A binder for this site on a c-type cytochrome from Pelagibacterium has to satisfy two kinds of surface at once. One is a glycine-rich loop that offers bare backbone among nonpolar side chains, and the other is a polar helical stretch carrying an acidic group.

Target sequence: MKTRPHPSKMPHFSSTRRGLGCALVLTGLIAFPAIAQDYGLEGGAIGVEQVERGQQEYLDNCASCHGEDLHSVLSTAPDLTGSVFKYGWAGQTVGAKYNVISATMPAGMGGSLSDQTYIDIVAYILSVNGIATSDDGELPADPEALQSITIAAP

Starting minibinder, 92 residues: SQTPEELAQEFYQKVQATVASGGDKAKRQEAYEALKKARKKLNREVKDPAKMKAALAKQKAQALANPNLSPEAKKIIVLQLFIVYLYFKAKQ

Computed backbone of the complex, before any changes:
Amino acid sequence: MKTRPHPSKMPHFSSTRRGLGCALVLTGLIAFPAIAQDYGLEGGAIGVEQVERGQQEYLDNCASCHGEDLHSVLSTAPDLTGSVFKYGWAGQTVGAKYNVISATMPAGMGGSLSDQTYIDIVAYILSVNGIATSDDGELPADPEALQSITIAAP
Amino acid sequence: SQTPEELAQEFYQKVQATVASGGDKAKRQEAYEALKKARKKLNREVKDPAKMKAALAKQKAQALANPNLSPEAKKIIVLQLFIVYLYFKAKQ
């Protein structure tokens, strides 16, 4: 090791981050434990704010059939997590999943949400399944660009 | 205050408007937003499960008896009435 990674402000870094970090980290970690699966995205990212918008839209438009926890409450509606995600989403492009969802959902009323809303919902579903959010990128509002983004299995 | 029957009729009208929007994407999206608002209002204002079921059953019967609705429109309307009941049950 040839370089010094630590700045001269180590004590302030530690105590300042412990004060604010403990409050924010404890709130975040306690509220959302890291039970995520080890999936990733190749060629793209999901945004923190995008996932927050997608969560609200999912609750408003999807959860009555697919469950608030992505475990379906109807036999005719697939789960959006677990083995259904592993075998039906992993390895697919984000665009492929967007195309099916935007064309067919909400059931009987496909296409009733804006493109951005569908994209945000997809980002939320990906995040619940363990794909990490990014501070400086999100799924683009361009359905064709989504065809280049692949859901990577662990 | 509106009765469960009046609230369910209002919701039914918004479902019909969304079905009638056809391929105009902006019109469909606007109609669906009004549908969601009417669903939330119905679910917020009706507390009694028996009154909710009766109001929705009346709208289902009205849709099935309507000669101006295609079989596909009837199917979509019936599905939307069932979905509003699922939202109602999730709040119990």

All structures and binding effects described here were predicted by computation, and none was measured in a laboratory.

In the starting model, the binder's second and fourth helices supplied most of the interface. They met the target's loop from Pro106 to Ser114 and its helical stretch around Asp60, Asn61 and Ser64. Each step made one substitution in the best design so far and was judged against that design.

Step 1, Arg28His, came out behind in the prediction. Arg28, on the binder's second helix, had rested against target Ser112. Histidine kept that contact and added hydrogen bonds to Ser112 and the backbone of target Gly110. Such bonds may not repay the cost of stripping water from polar groups, and arginine stayed.

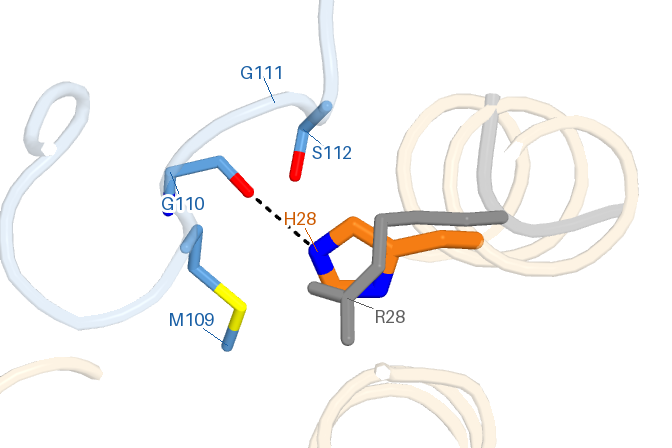
Arg28His is shown with the old side chain in gray, the new one in orange and target Met109 to Ser112 in blue. Dashes in these pictures mark polar contacts in a single prediction; some don't hold up in repeat predictions, and the text doesn't count them.

In step 2, Val15Met was disfavored by the calculation and set aside. Valine, on the binder's first helix, had only grazed target Met109, and methionine found no steady contact with the target. The longer side chain may have been awkward to accommodate within the binder.

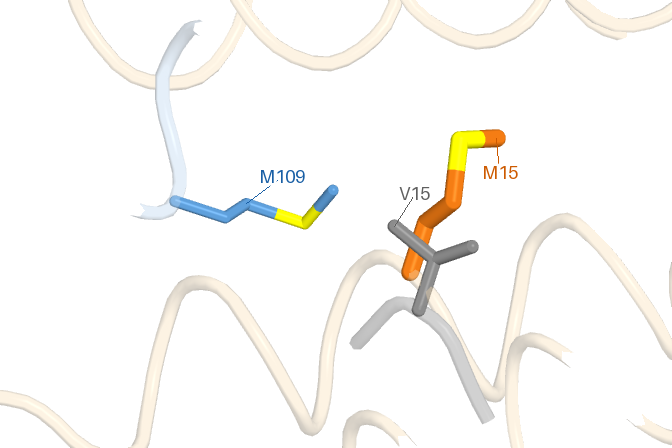
Val15Met is shown with target Met109.

Step 3, Arg28Leu, was predicted to strengthen binding and was carried forward. Leucine lay against target Gly111 as well as Ser112. Binder Gln29 gained a hydrogen bond to the Gly111 backbone, while binder Leu86 lost contact with target Leu74. A compact nonpolar side chain plausibly fitted this flat stretch of loop better than a charged or polar one.

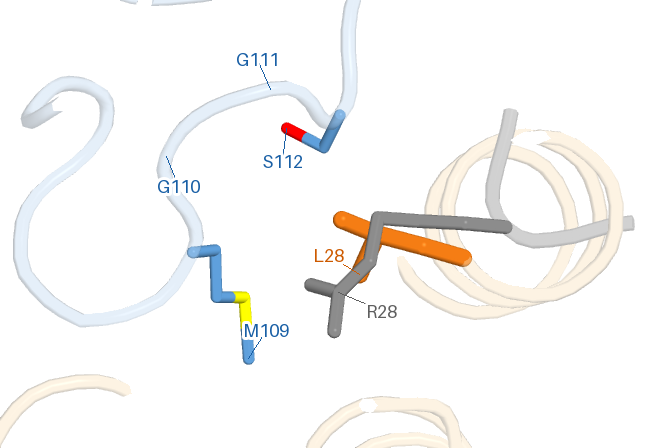
Arg28Leu is shown beside target Met109 to Ser112.

Step 4, Leu35Tyr, came out far behind in the prediction. Leucine, on the second helix, had sat beside target Met109. The tyrosine variant could not be placed reliably on the target, so its contacts are unknown, although crowding by the large ring is a reasonable guess. Leucine was retained.

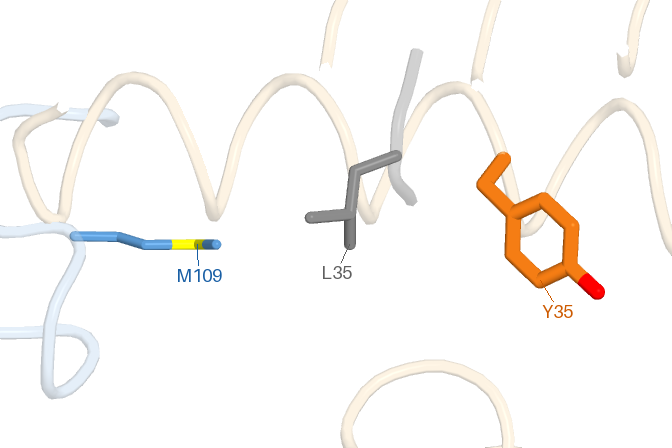
The Leu35Tyr variant is laid onto the earlier design's pose, near target Met109.

At step 5, Lys36His was computed to be unfavorable and was dropped. This second-helix lysine had formed a hydrogen bond with target Asn61. Histidine instead leaned on target Asp60, which binder Tyr87 now also pressed against. The shorter, stiffer side chain probably could not reach the lysine's partner.

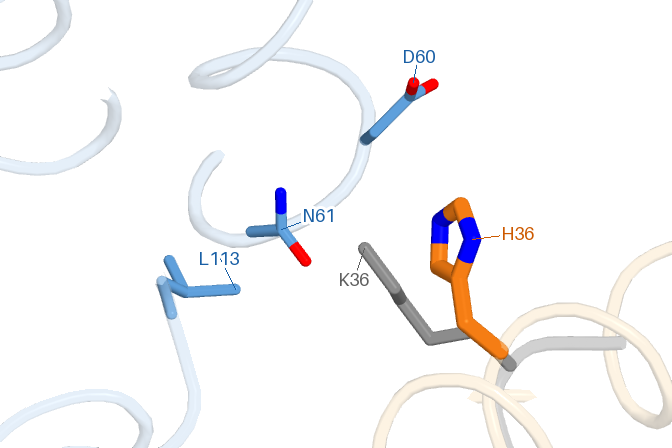
Lys36His is shown with target Asp60, Asn61 and Leu113.

Step 6, Val15Ala, came out ahead in the prediction and joined Arg28Leu in the best design so far. Alanine gave up valine's faint touch on target Met109, and binder Leu28 lost its contact with target Gly111, so the contacts do not explain the gain. With alanine ahead of valine and methionine behind it, a small side chain here may let the helices settle more comfortably.

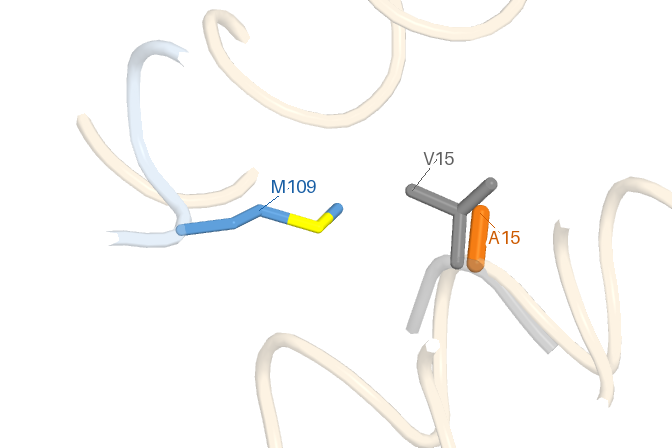
Val15Ala is shown with target Met109.

Step 7, Tyr87Trp, left predicted binding about the same, and tyrosine stayed. From the fourth helix, tyrosine had hydrogen-bonded to the backbone of target Leu59 and Asp60 while touching Ser64. Tryptophan lost those bonds but lay against both Asp60 and Ser64, so its broader ring may have made up the difference.

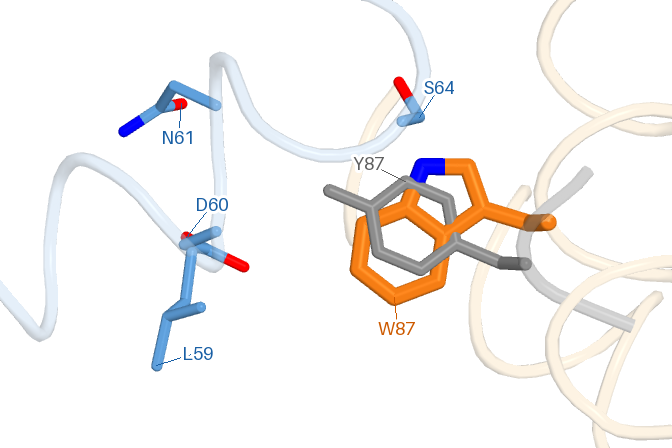
Tyr87Trp is shown with target Leu59, Asp60, Asn61 and Ser64.

In step 8, Ile76Ser was predicted to weaken binding and was not kept. This fourth-helix isoleucine had covered target Gly108, whereas serine hydrogen-bonded to its backbone. The bonds from binder Gln29 to target Gly111 and from binder Tyr32 to target Asn61 disappeared, though Gln29 gained contact with target Leu113. Nonpolar cover seemed to suit the glycine better than a polar partner did.

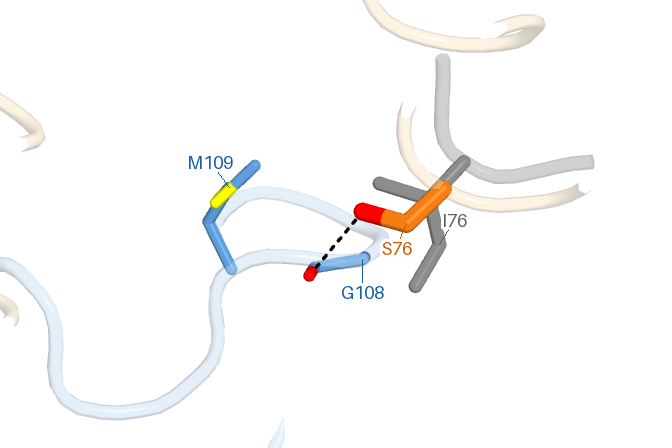
Ile76Ser is shown beside target Gly108 and Met109.

Step 9, Tyr32Val, was strongly disfavored by the calculation. From the second helix, tyrosine had spanned both parts of the site, nestling among target Pro106, Met109, Ser112 and Leu113 while hydrogen-bonding to Asn61. Valine reached only Ser112, presumably leaving the loop's nonpolar side chains uncovered. Tyrosine remained.

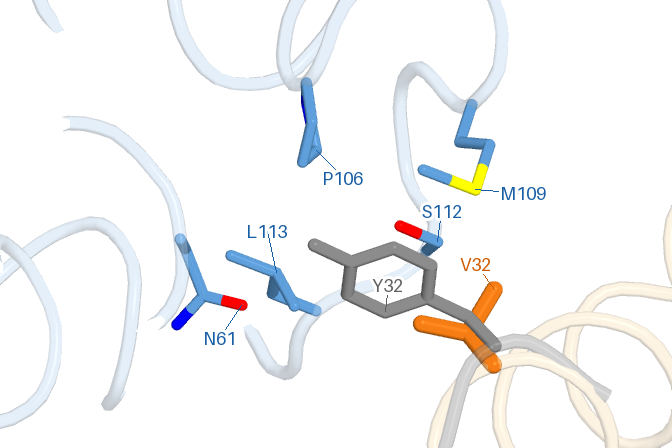
Tyr32Val is shown with target Asn61, Pro106, Met109, Ser112 and Leu113.

At step 10, Gln80Asp fell behind in the prediction and was discarded. Glutamine, on the fourth helix, had lain against target Met109. The shorter aspartate scarcely reached it, and binder Leu79 lost contact with target Ala107. Placing a negative charge beside a nonpolar methionine probably added to the cost.

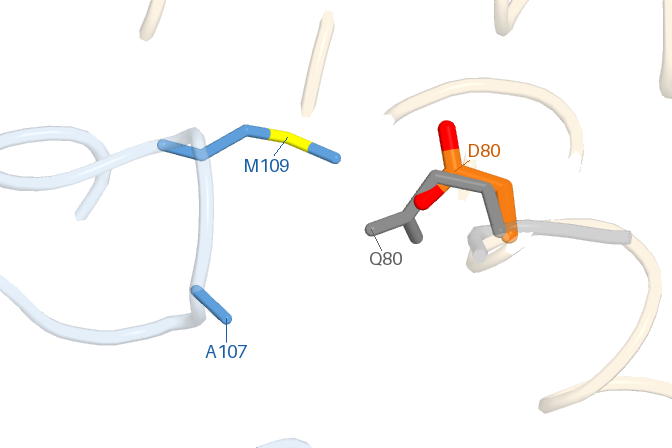
Gln80Asp is shown with target Ala107 and Met109.

Step 11, Leu35Glu, was computed to be unfavorable, so leucine stayed. In this background, both residues only brushed target Met109. Elsewhere, binder Tyr32 lost its bond to target Asn61 and binder Ile76 left target Gly108, while binder Gln29 picked up target Leu113. Together with the tyrosine result, this suggests that leucine's size and nonpolar character help position its neighbors.

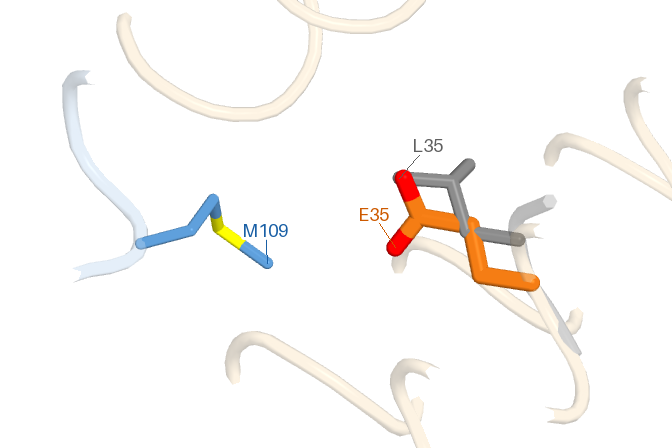
Leu35Glu is shown beside target Met109.

In step 12, Tyr32Gly was predicted to weaken binding greatly and was rejected. Of the ring's contacts, only a faint touch on target Ser112 survived. Binder Gln29 and Lys36 also lost their hydrogen bonds to target Gly111 and Asn61, respectively, and new loop contacts from binder Leu28 and Gln29 did not compensate. As with valine, the missing ring was the likely cause, and glycine may also have loosened the helix.

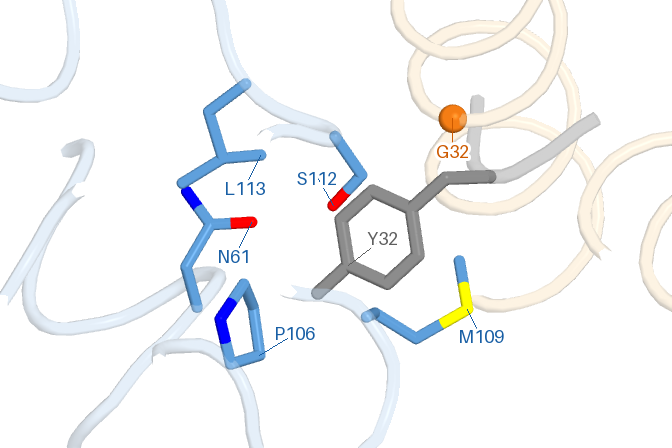
Tyr32Gly is shown with target Asn61, Pro106, Met109, Ser112 and Leu113.

Step 13, Ile76Val, came out about level in the prediction, and isoleucine was retained. Valine covered target Gly108 as isoleucine had. Set beside the serine result, this implies that nonpolar character mattered more here than exact length.

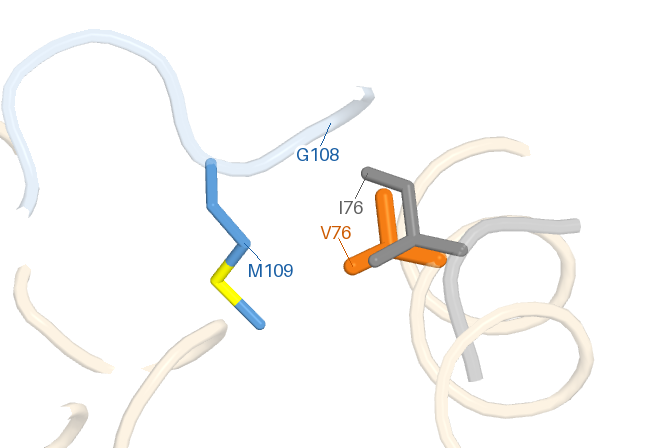
Ile76Val is shown beside target Gly108 and Met109.

At step 14, Gln29Ser was computed to be roughly neutral and was not adopted. The second-helix glutamine had touched target Ser112 and hydrogen-bonded to the backbone of Gly111 and Leu113. Serine bonded to the Ser112 backbone instead, so the loop apparently offered alternative partners to polar side chains of different reach.

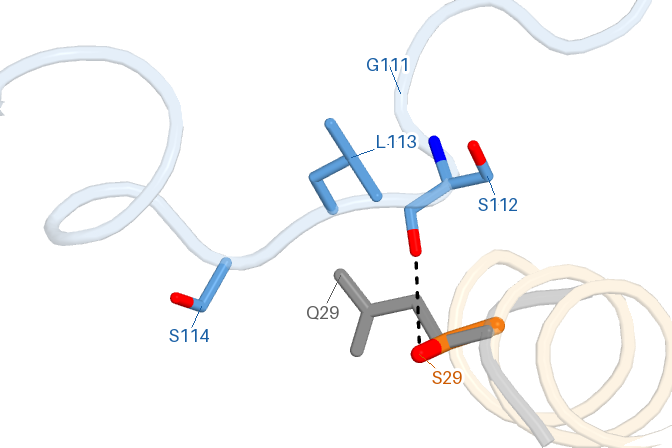
Gln29Ser is shown with target Gly111 to Ser114.

Step 15, Lys40Arg, was neither favored nor disfavored by the calculation, and lysine stayed. Either side chain formed a salt bridge from the second helix to target Asp60, which suggests that the positive charge was what counted. Binder Tyr32 lost its bond to target Asn61 without an evident net penalty.

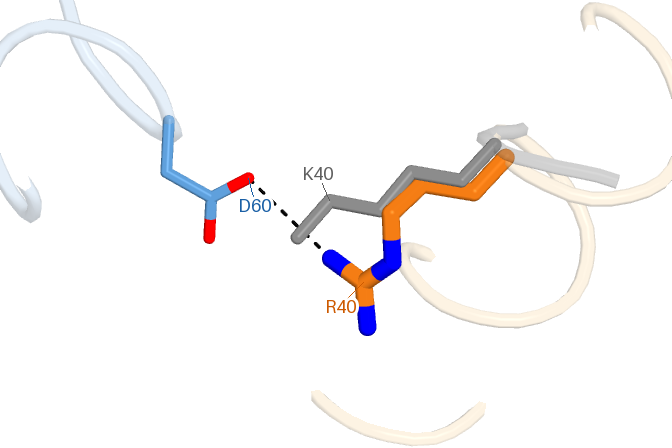
Lys40Arg is shown with target Asp60.

In step 16, Leu28Arg came out behind in the prediction. The restored arginine touched target Ser112, as leucine had, but binder Gln29 lost its bond to the target Gly111 backbone. New contacts from Gln29 to target Leu113 and from binder Ile76 to target Met109 were apparently not enough. Leucine stayed, its advantage holding with alanine now at binder position 15.

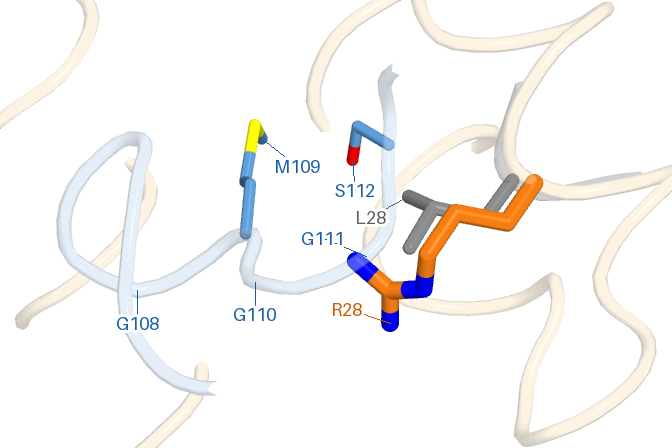
Leu28Arg is shown beside target Gly108 to Ser112.

Step 17, Ala90Met, was strongly favored by the calculation and was carried forward. Alanine, near the end of the fourth helix, had made no steady contact with the target. Methionine reached target Ala63, Ser64 and Glu68, and binder Tyr87 gained a hydrogen bond to the backbone of target Asn61. The long, flexible side chain probably filled unused space and extended the interface.

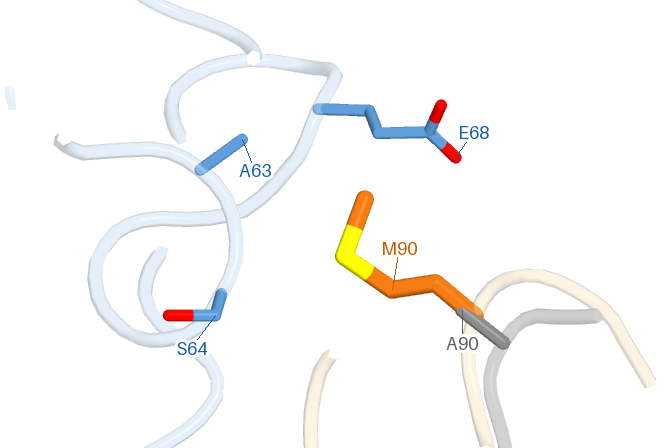
Ala90Met is shown with target Ala63, Ser64 and Glu68.

At step 18, Pro49Glu made little difference to predicted binding, and proline stayed. Neither residue at this third-helix position made steady contact with the target, consistent with a location outside the interface.

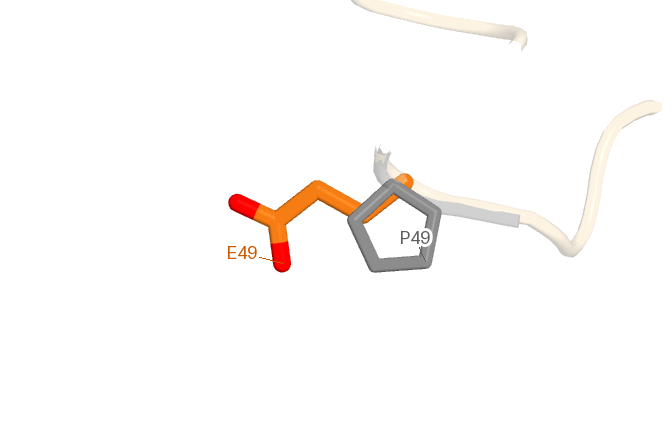
Pro49Glu is shown with no target residue close enough to draw.

The best design overall carried Val15Ala+Arg28Leu+Ala90Met and came out far ahead of the starting design in the prediction.

Its sequence: SQTPEELAQEFYQKAQATVASGGDKAKLQEAYEALKKARKKLNREVKDPAKMKAALAKQKAQALANPNLSPEAKKIIVLQLFIVYLYFKMKQ

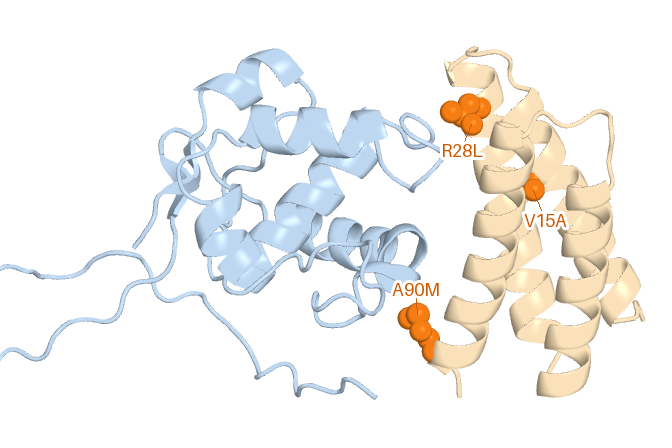
The whole final complex is shown with the target in pale blue, the binder in pale orange and the side chains of Val15Ala+Arg28Leu+Ala90Met as orange spheres.

Against this target, the predictions favor a binder built around Tyr32, whose ring covers the nonpolar side chains of the target's loop. Along that loop they favor aliphatic binder residues, with leucine at 28 and isoleucine or valine at 76. Near target Met109, they prefer a small alanine at binder position 15, leucine at 35 and glutamine at 80. Binder position 29 can meet the loop's backbone with either glutamine or serine.

Facing the target's helical stretch, the calculations favor lysine at binder position 36 and, most strongly, the reach of methionine at 90. They accept lysine or arginine at 40, opposite target Asp60, and tyrosine or tryptophan at 87. The changes most strongly disfavored are shrinking residue 32 and putting a bulky ring at 35. The predictions also argue against acidic residues at 35 or 80, methionine at 15, histidine at 28 or 36, and trading nonpolar cover at 76 for a hydrogen bond.